User: I am looking at a minibinder for an acyl carrier protein from an unclassified Aquimarina.

Target: MDKVNERPVTADGILLQLKQMIIEVVGEDFLSLEDINEDCSFTDDLEMESIEIVQFADKVKGMYGEHVDLAGWMSSMEMEKIFNLTLKEVVAYLEKAILATN

Starting design: SPEREAEAISLLFKAIVAKREARASGSAEDRAYFRDVLDELRDAAEESDDEEEKQRLLDAIEERRRN

Computed backbone of the complex, before any changes:
């Protein structure tokens, strides 16, 4: 009875949570929810620094659990893929990772 | 350059994974690899035209080396 039922996994729910984490990392003075959409790239559109992307990945792990290995996933990518990585691709990865563990 | 930024992101995540693997295995080989990745990240950071970003990277490298 005490187990908290996790919010249903949806792409829109994940997207909103990721936008909020990005704003926490970058700062409300620089970004708001209206500035972020699923097609934004982390480096080109959001202009996030490498350290900020690492901080974001840490927040993702804290929210969704240790089995969500964003660091492992991104460490295996070619540099061109990392440069072009979009928010919706992270949403898709998380959907699959969360579903696979349930 | 775009490649330089992508390289820094790649190396940071590789460093995170390498440290995790070195702690899990306890092997000298894994610890050496971790330090090699940090050295590459330092080289990439030294090439940055943005002094504030460079310093943040150098600080992060030092923190990871100590921990």
């Amino acid at each position: 009875m005490d187990k908290v039922n996790e919010r249903p996994v949806t792409a829109d729910g994940i997207l909103l949570q990721l936008k909020q984490m990005i704003i926490e990392v970058v700062g409300e003075d620089f970004l708001s929810l209206e500035d972020i959409n699923e097609d934004c790239s982390f480096t080109d559109d959001l202009e996030m620094e490498s350290i900020e992307i690492v901080q974001f990945a840490d927040k993702v792990k804290g929210m969704y659990g240790e089995h969500v290995d964003l660091a492992g996933w991104m460490s295996s990518m070619e540099m061109e893929k990392i440069f072009n990585l979009t928010l919706k691709e992270v949403v898709a990865y998380l959907e699959k990772a969360i579903l696979a563990t349930n | 350059s775009p490649e330089r930024e992508a390289e820094a992101i790649s190396l940071l995540f590789k460093a995170i994974v390498a440290k995790r693997e070195a702690r899990a295995s306890g092997s000298a080989e894994d610890r050496a690899y971790f330090r090699d990745v940090l050295d590459e990240l330092r080289d990439a950071a030294e090439e940055s035209d943005d002094e504030e970003e460079k310093q943040r990277l150098l600080d992060a490298i030092e923190e990871r080396r100590r921990n």

How does it sit?

Model: Mostly through its first helix. The binder's I9, L12 and F13 cover a largely nonpolar target surface that includes I51, I53, V54, A71, M74 and I82, while its P2 and A6 meet the target's F83. At the edges, the binder's R20 and R56 form salt bridges with the target's D69 and E49, respectively. All structures and binding changes here are a computational model's predictions, not measurements.

User: What does L12F+R20D do?

Model: Predicted binding is essentially unchanged, so the starting design stays. F12 keeps the target's I51 and V54 but loses S50, and D20 gives up the salt bridge to the target's D69. That bridge seems dispensable, unless the other substitution compensates.

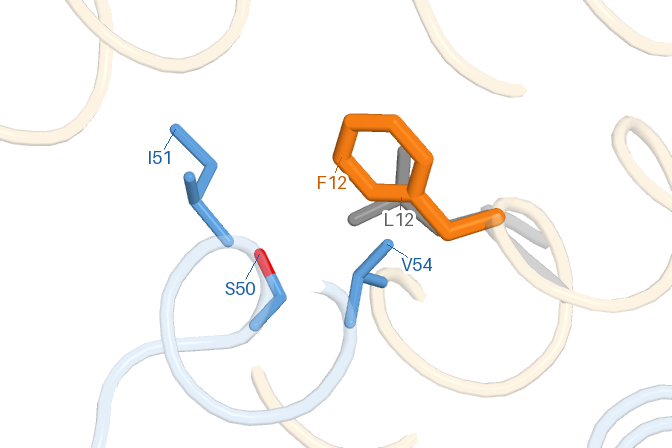
L12F beside the target's S50, I51 and V54, with the old side chain gray, the new one orange and target residues blue. Each close-up shows one of several predicted models, with close polar atoms joined by dashes; the text counts only contacts that most of the models share.

User: And S10M+F13I+R20Y+E53L?

Model: This mutant underperforms the starting design badly in silico, and cannot be placed reliably on the target. Isoleucine may cover less than F13, whose ring stretches from the target's I53 to S75, but any of the substitutions could be responsible.

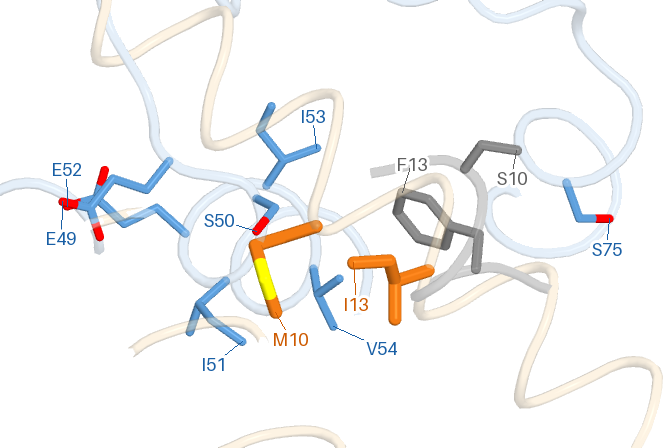
F13I and S10M laid onto the earlier pose, near the target's I53, V54 and S75.

User: How about S10W+F13L?

Model: The modelled interaction gets weaker, and both are dropped. W10 reaches the target's M79 and I82 and hydrogen-bonds to its M77 backbone. However, L13 loses the target's I53, V54 and A57, and the binder's K14 and V17 lose packing too. Those losses may outweigh what tryptophan adds.

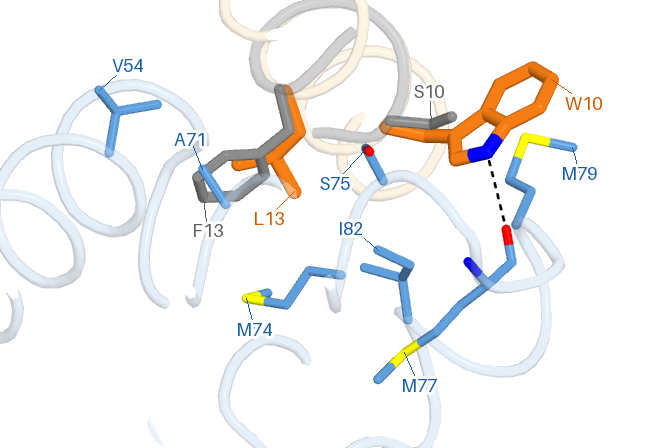
F13L and S10W with the target's V54, A71, M74, M77, M79 and I82.

User: What happens with I9F?

Model: It is expected to be a much weaker binder than the starting design, and no dependable pose emerges. I9 fits against the target's S50, I53 and I82. The binder's F13, one turn along, also touches I53, so a second ring may crowd that space.

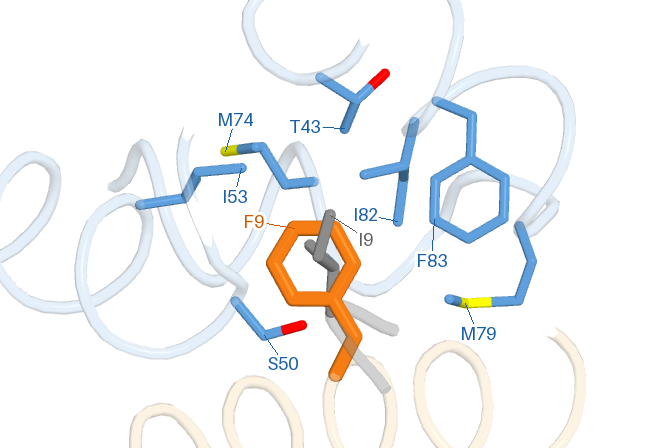
I9F among the target's S50, I53, M74 and I82.

User: And S10L?

Model: Predicted binding is improved, making this the best design so far. Serine only grazes the target's M77, M79 and I82, whereas leucine settles against its S75, M79 and I82. The binder's A6 also gains contact with I82. A nonpolar side chain probably buries this greasy patch better than a small hydroxyl-bearing one.

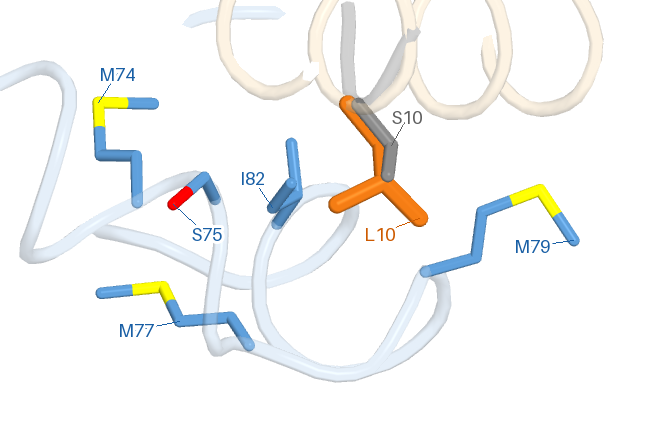
S10L near the target's S75, M79 and I82.

User: With L10 in place, what about I9F+F13A+A32E+V37I?

Model: The mutant outperforms the S10L design in silico, and all four substitutions carry forward. F9 keeps isoleucine's contacts and adds the target's V54 and M74, both previously covered by F13. A13 touches just the target's A71 and S75. The binder's P2 and E5 also gain contacts with the target's T43, while E32 and I37, on the second helix, have no lasting contact.

Since I9F alone has the opposite outcome, shrinking position 13 plausibly makes room for the ring. That is an inference, because L10 and the second-helix changes also distinguish these mutants.

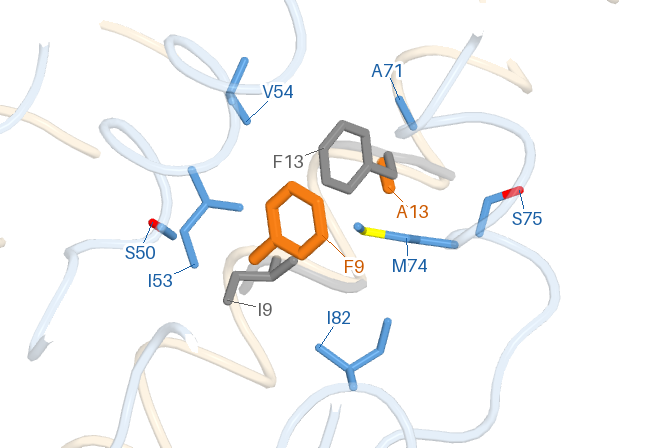
I9F and F13A against the target's I53, V54, A71, M74 and I82.

User: What does E3R+E5N+F9I+R56A give?

Model: It underperforms the best design so far in silico. R3 gains a salt bridge to the target's E80, but A56 loses the one to E49, and the binder's N5 and P2 let go of the target's T43. I9 no longer reaches the target's V54 and M74, possibly leaving that surface underfilled now that position 13 is small.

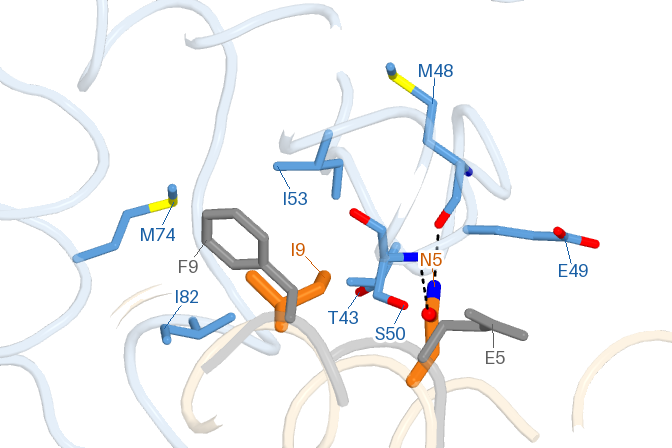
F9I and E5N with the target's T43, M48, S50, I53 and M74.

User: And E7Y+V17S?

Model: Predicted binding is sharply reduced, and the placement becomes uncertain. In the best design so far, E7 rests on the target's M79, and V17 only brushes its A71, G72 and S75. These modest contacts do not explain so large a drop.

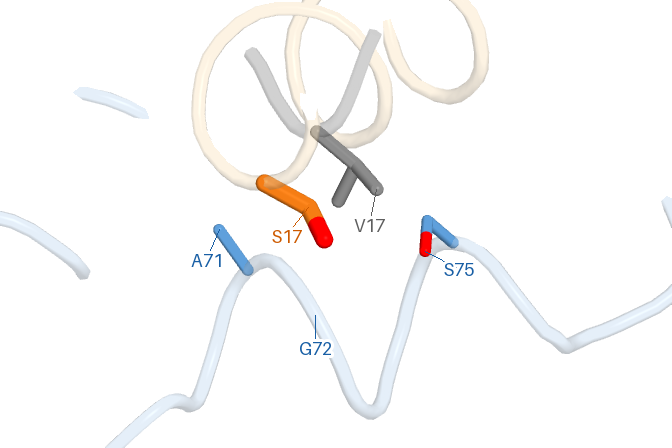
V17S near the target's A71, G72 and S75.

User: What about F9K+R20Y?

Model: The modelled interaction gets far weaker, with no trustworthy pose. Lysine would put a charge among the target's I53, V54, M74 and I82, where burying it is likely costly. Y20 also cannot form the salt bridge to the target's D69, though the tolerance of L12F+R20D makes lysine the likelier cause.

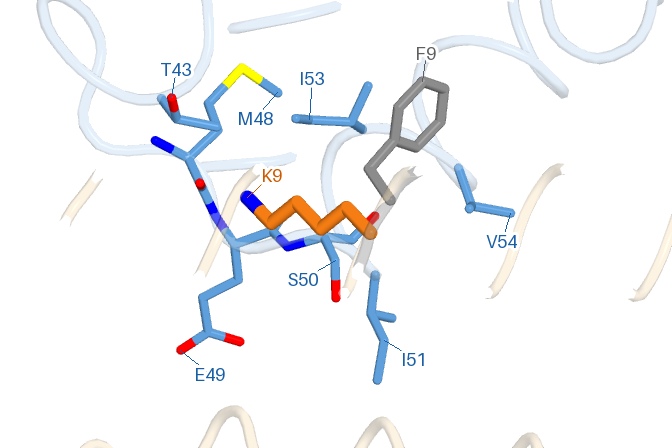
F9K laid onto the earlier pose, near the target's S50, I53 and V54.

User: How does E3Q+R64M fare?

Model: It is expected to be a stronger binder, and becomes the best design so far. Q3 lies against the target's F83, as glutamate does, while M64 loses arginine's faint touch on the target's V54. The binder's L12 gains contact with the target's I51, but its A60 loses that contact. Removing a negative charge near an acidic target might help, though the contacts offer no clear explanation.

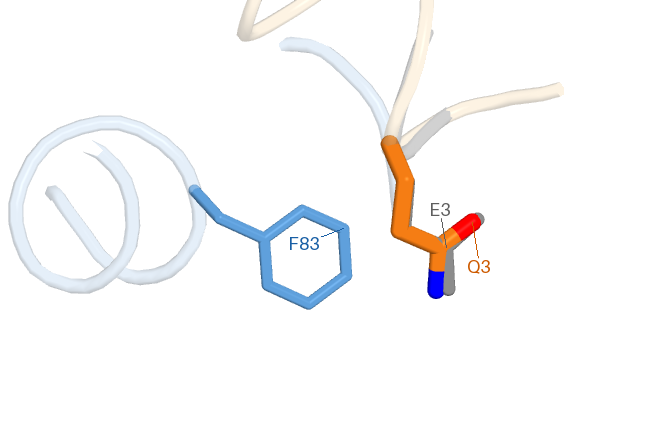
E3Q beside the target's F83.

User: And E5Q+F9G+L12H+A13Y?

Model: Predicted binding is reduced, so these are not kept. Y13 spreads over the target's I53, V54, M74 and I82, much of the surface that G9 vacates, and H12 hydrogen-bonds to its S50. Meanwhile, Q5 loses the hydrogen bond to the S50 backbone, and the binder's P2 leaves the target's T43. A looser helix start, or glycine's poor helix propensity, may offset the new ring.

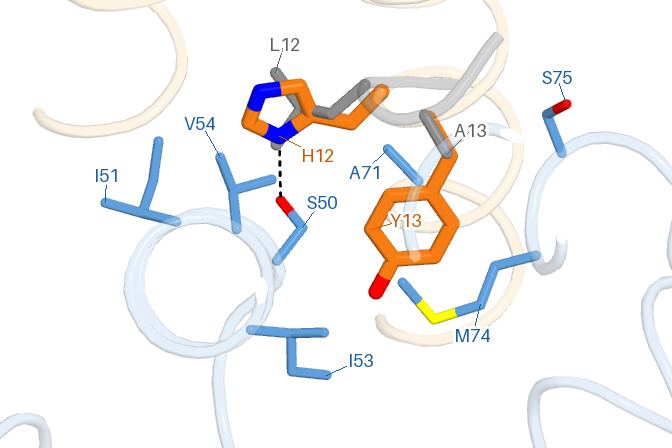
A13Y and L12H with the target's S50, I51, I53, V54 and M74.

User: What does K14R+R35D do?

Model: Predicted binding stays about level, and neither is adopted. R14 preserves lysine's hydrogen bond to the target's S75 backbone and adds one to the M77 backbone, with no evident benefit. Position 35, on the binder's second helix, has no persistent target contact either way.

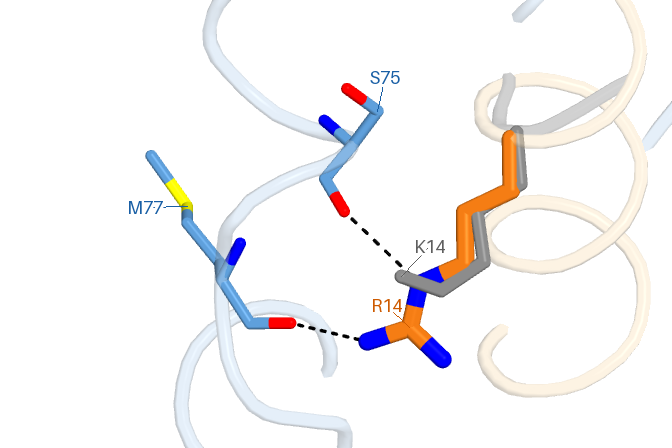
K14R beside the target's S75 and M77.

User: What about P2R+E7D+A8S+V17L?

Model: This is expected to be a far weaker binder than the best design so far, and its position on the target is unresolved. P2 normally nestles against the target's T43, D44 and F83, and the shorter D7 might miss the target's M79. Either could matter, but S8 and L17, at lightly touching positions, cannot be excluded.

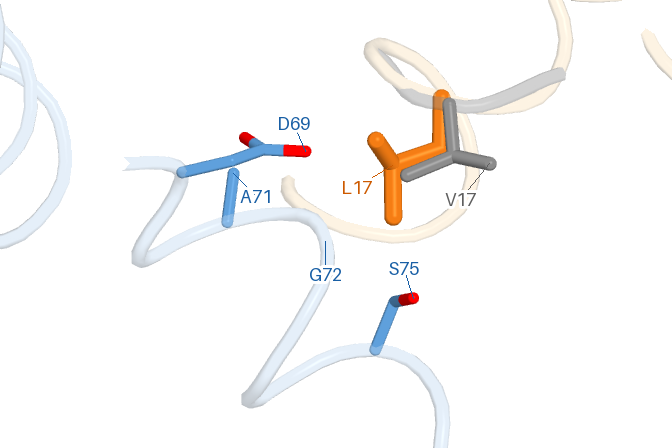
V17L laid onto the earlier pose, near the target's D69, A71, G72 and S75.

User: And A6Y+K14T?

Model: In silico it underperforms by a wide margin, without a credible pose. A6 sits against the target's F83, where tyrosine may not fit. Threonine is probably too short to reproduce K14's hydrogen bond to the target's S75 backbone. Their effects cannot be separated.

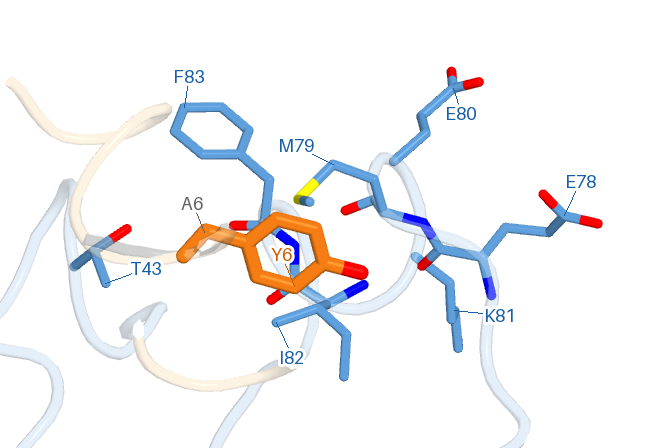
A6Y laid onto the earlier pose, near the target's M79, I82 and F83.

User: What does R35D do alone?

Model: The modelled interaction is much the same, and R35 stays. Neither side chain engages the target consistently, which fits a charge reversal making little difference here.

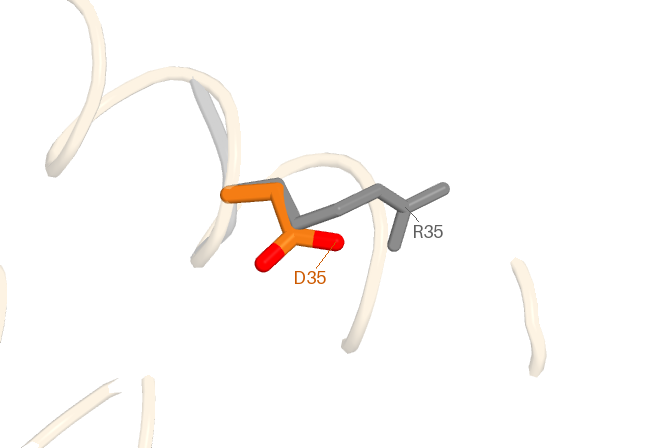
R35D, with no target residue close enough to be drawn.

User: How about A6K+L10N+V17A+A60L?

Model: Predicted binding is greatly reduced relative to the best design so far, and the binder shifts. K6 leaves the target's F83 and hydrogen-bonds to its M74, S75 and M77 backbones. N10 loses leucine's contacts with the target's M79 and I82, and the binder's P2 comes away from the target's T43 and D44. A17 and L60 make little or no contact. The new hydrogen bonds apparently cannot replace the lost packing.

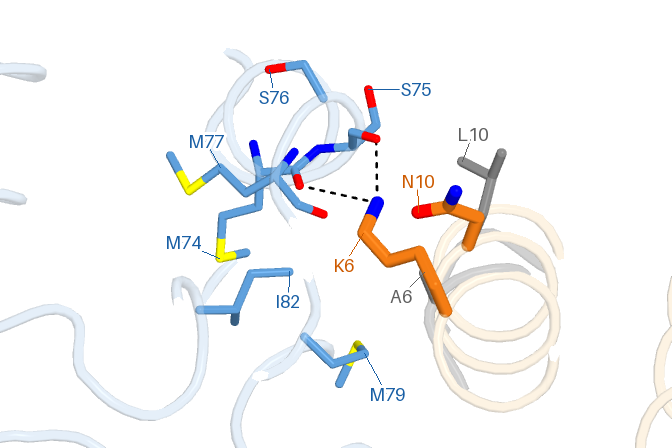
A6K and L10N, with the old binder laid onto the new pose, near the target's M74, S75, M77, M79 and I82.

User: And K14R+E21R?

Model: There is no appreciable change in predicted binding, so neither is kept. R14 again adds a hydrogen bond to the target's M77 backbone, while the binder's position 21 stays out of steady contact. Lysine seems sufficient at 14, perhaps because an exposed hydrogen bond competes with water.

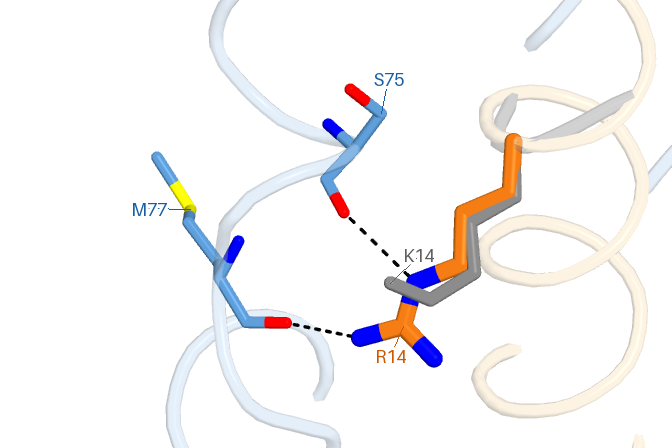
K14R with the target's S75 and M77.

User: Which design is best overall?

Model: The one carrying E3Q+I9F+S10L+F13A+A32E+V37I+R64M. It has a confidently modelled interface and is expected to be a much stronger binder than the starting design.

Final design: SPQREAEAFLLLAKAIVAKREARASGSAEDREYFRDILDELRDAAEESDDEEEKQRLLDAIEEMRRN

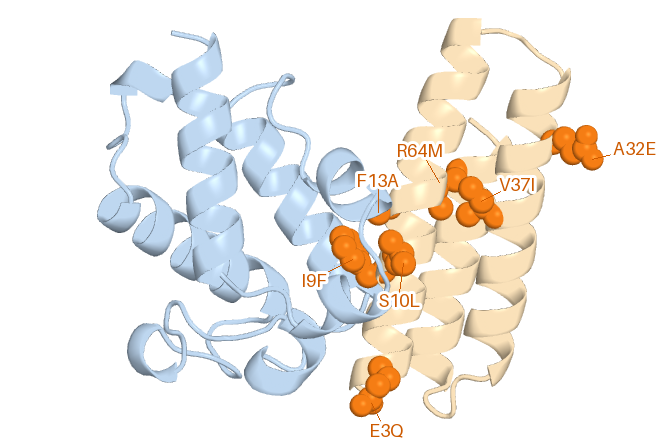
The final complex, with the target pale blue, the binder pale orange and side chains that differ from the start as orange spheres.

User: What does this target want from a binder?

Model: The predictions favor a helix with a closely fitted nonpolar face. On the binder, that means phenylalanine at 9, over the target's I53, V54, M74 and I82, together with alanine at 13. Leucine at 10, covering the target's M79 and I82, is the one gain traced to a single substitution. Position 12 appears to accept leucine or phenylalanine against the target's I51 and V54.

Around that core, the favored design keeps P2 and E5 by the target's T43, and Q3 and a small A6 by its F83. Lysine or arginine at 14 reaches the target's S75 backbone, and R56 pairs with its E49, although evidence for these edge positions comes from combined substitutions.

The predictions argue against large rings at both 9 and 13 and, less directly, against charge at 9, a small polar residue at 10, or bulk at 6. Mutants that change E7 and V17 together also fare poorly, for unclear reasons. Extra hydrogen bonds or salt bridges do not appear to make up for lost nonpolar packing.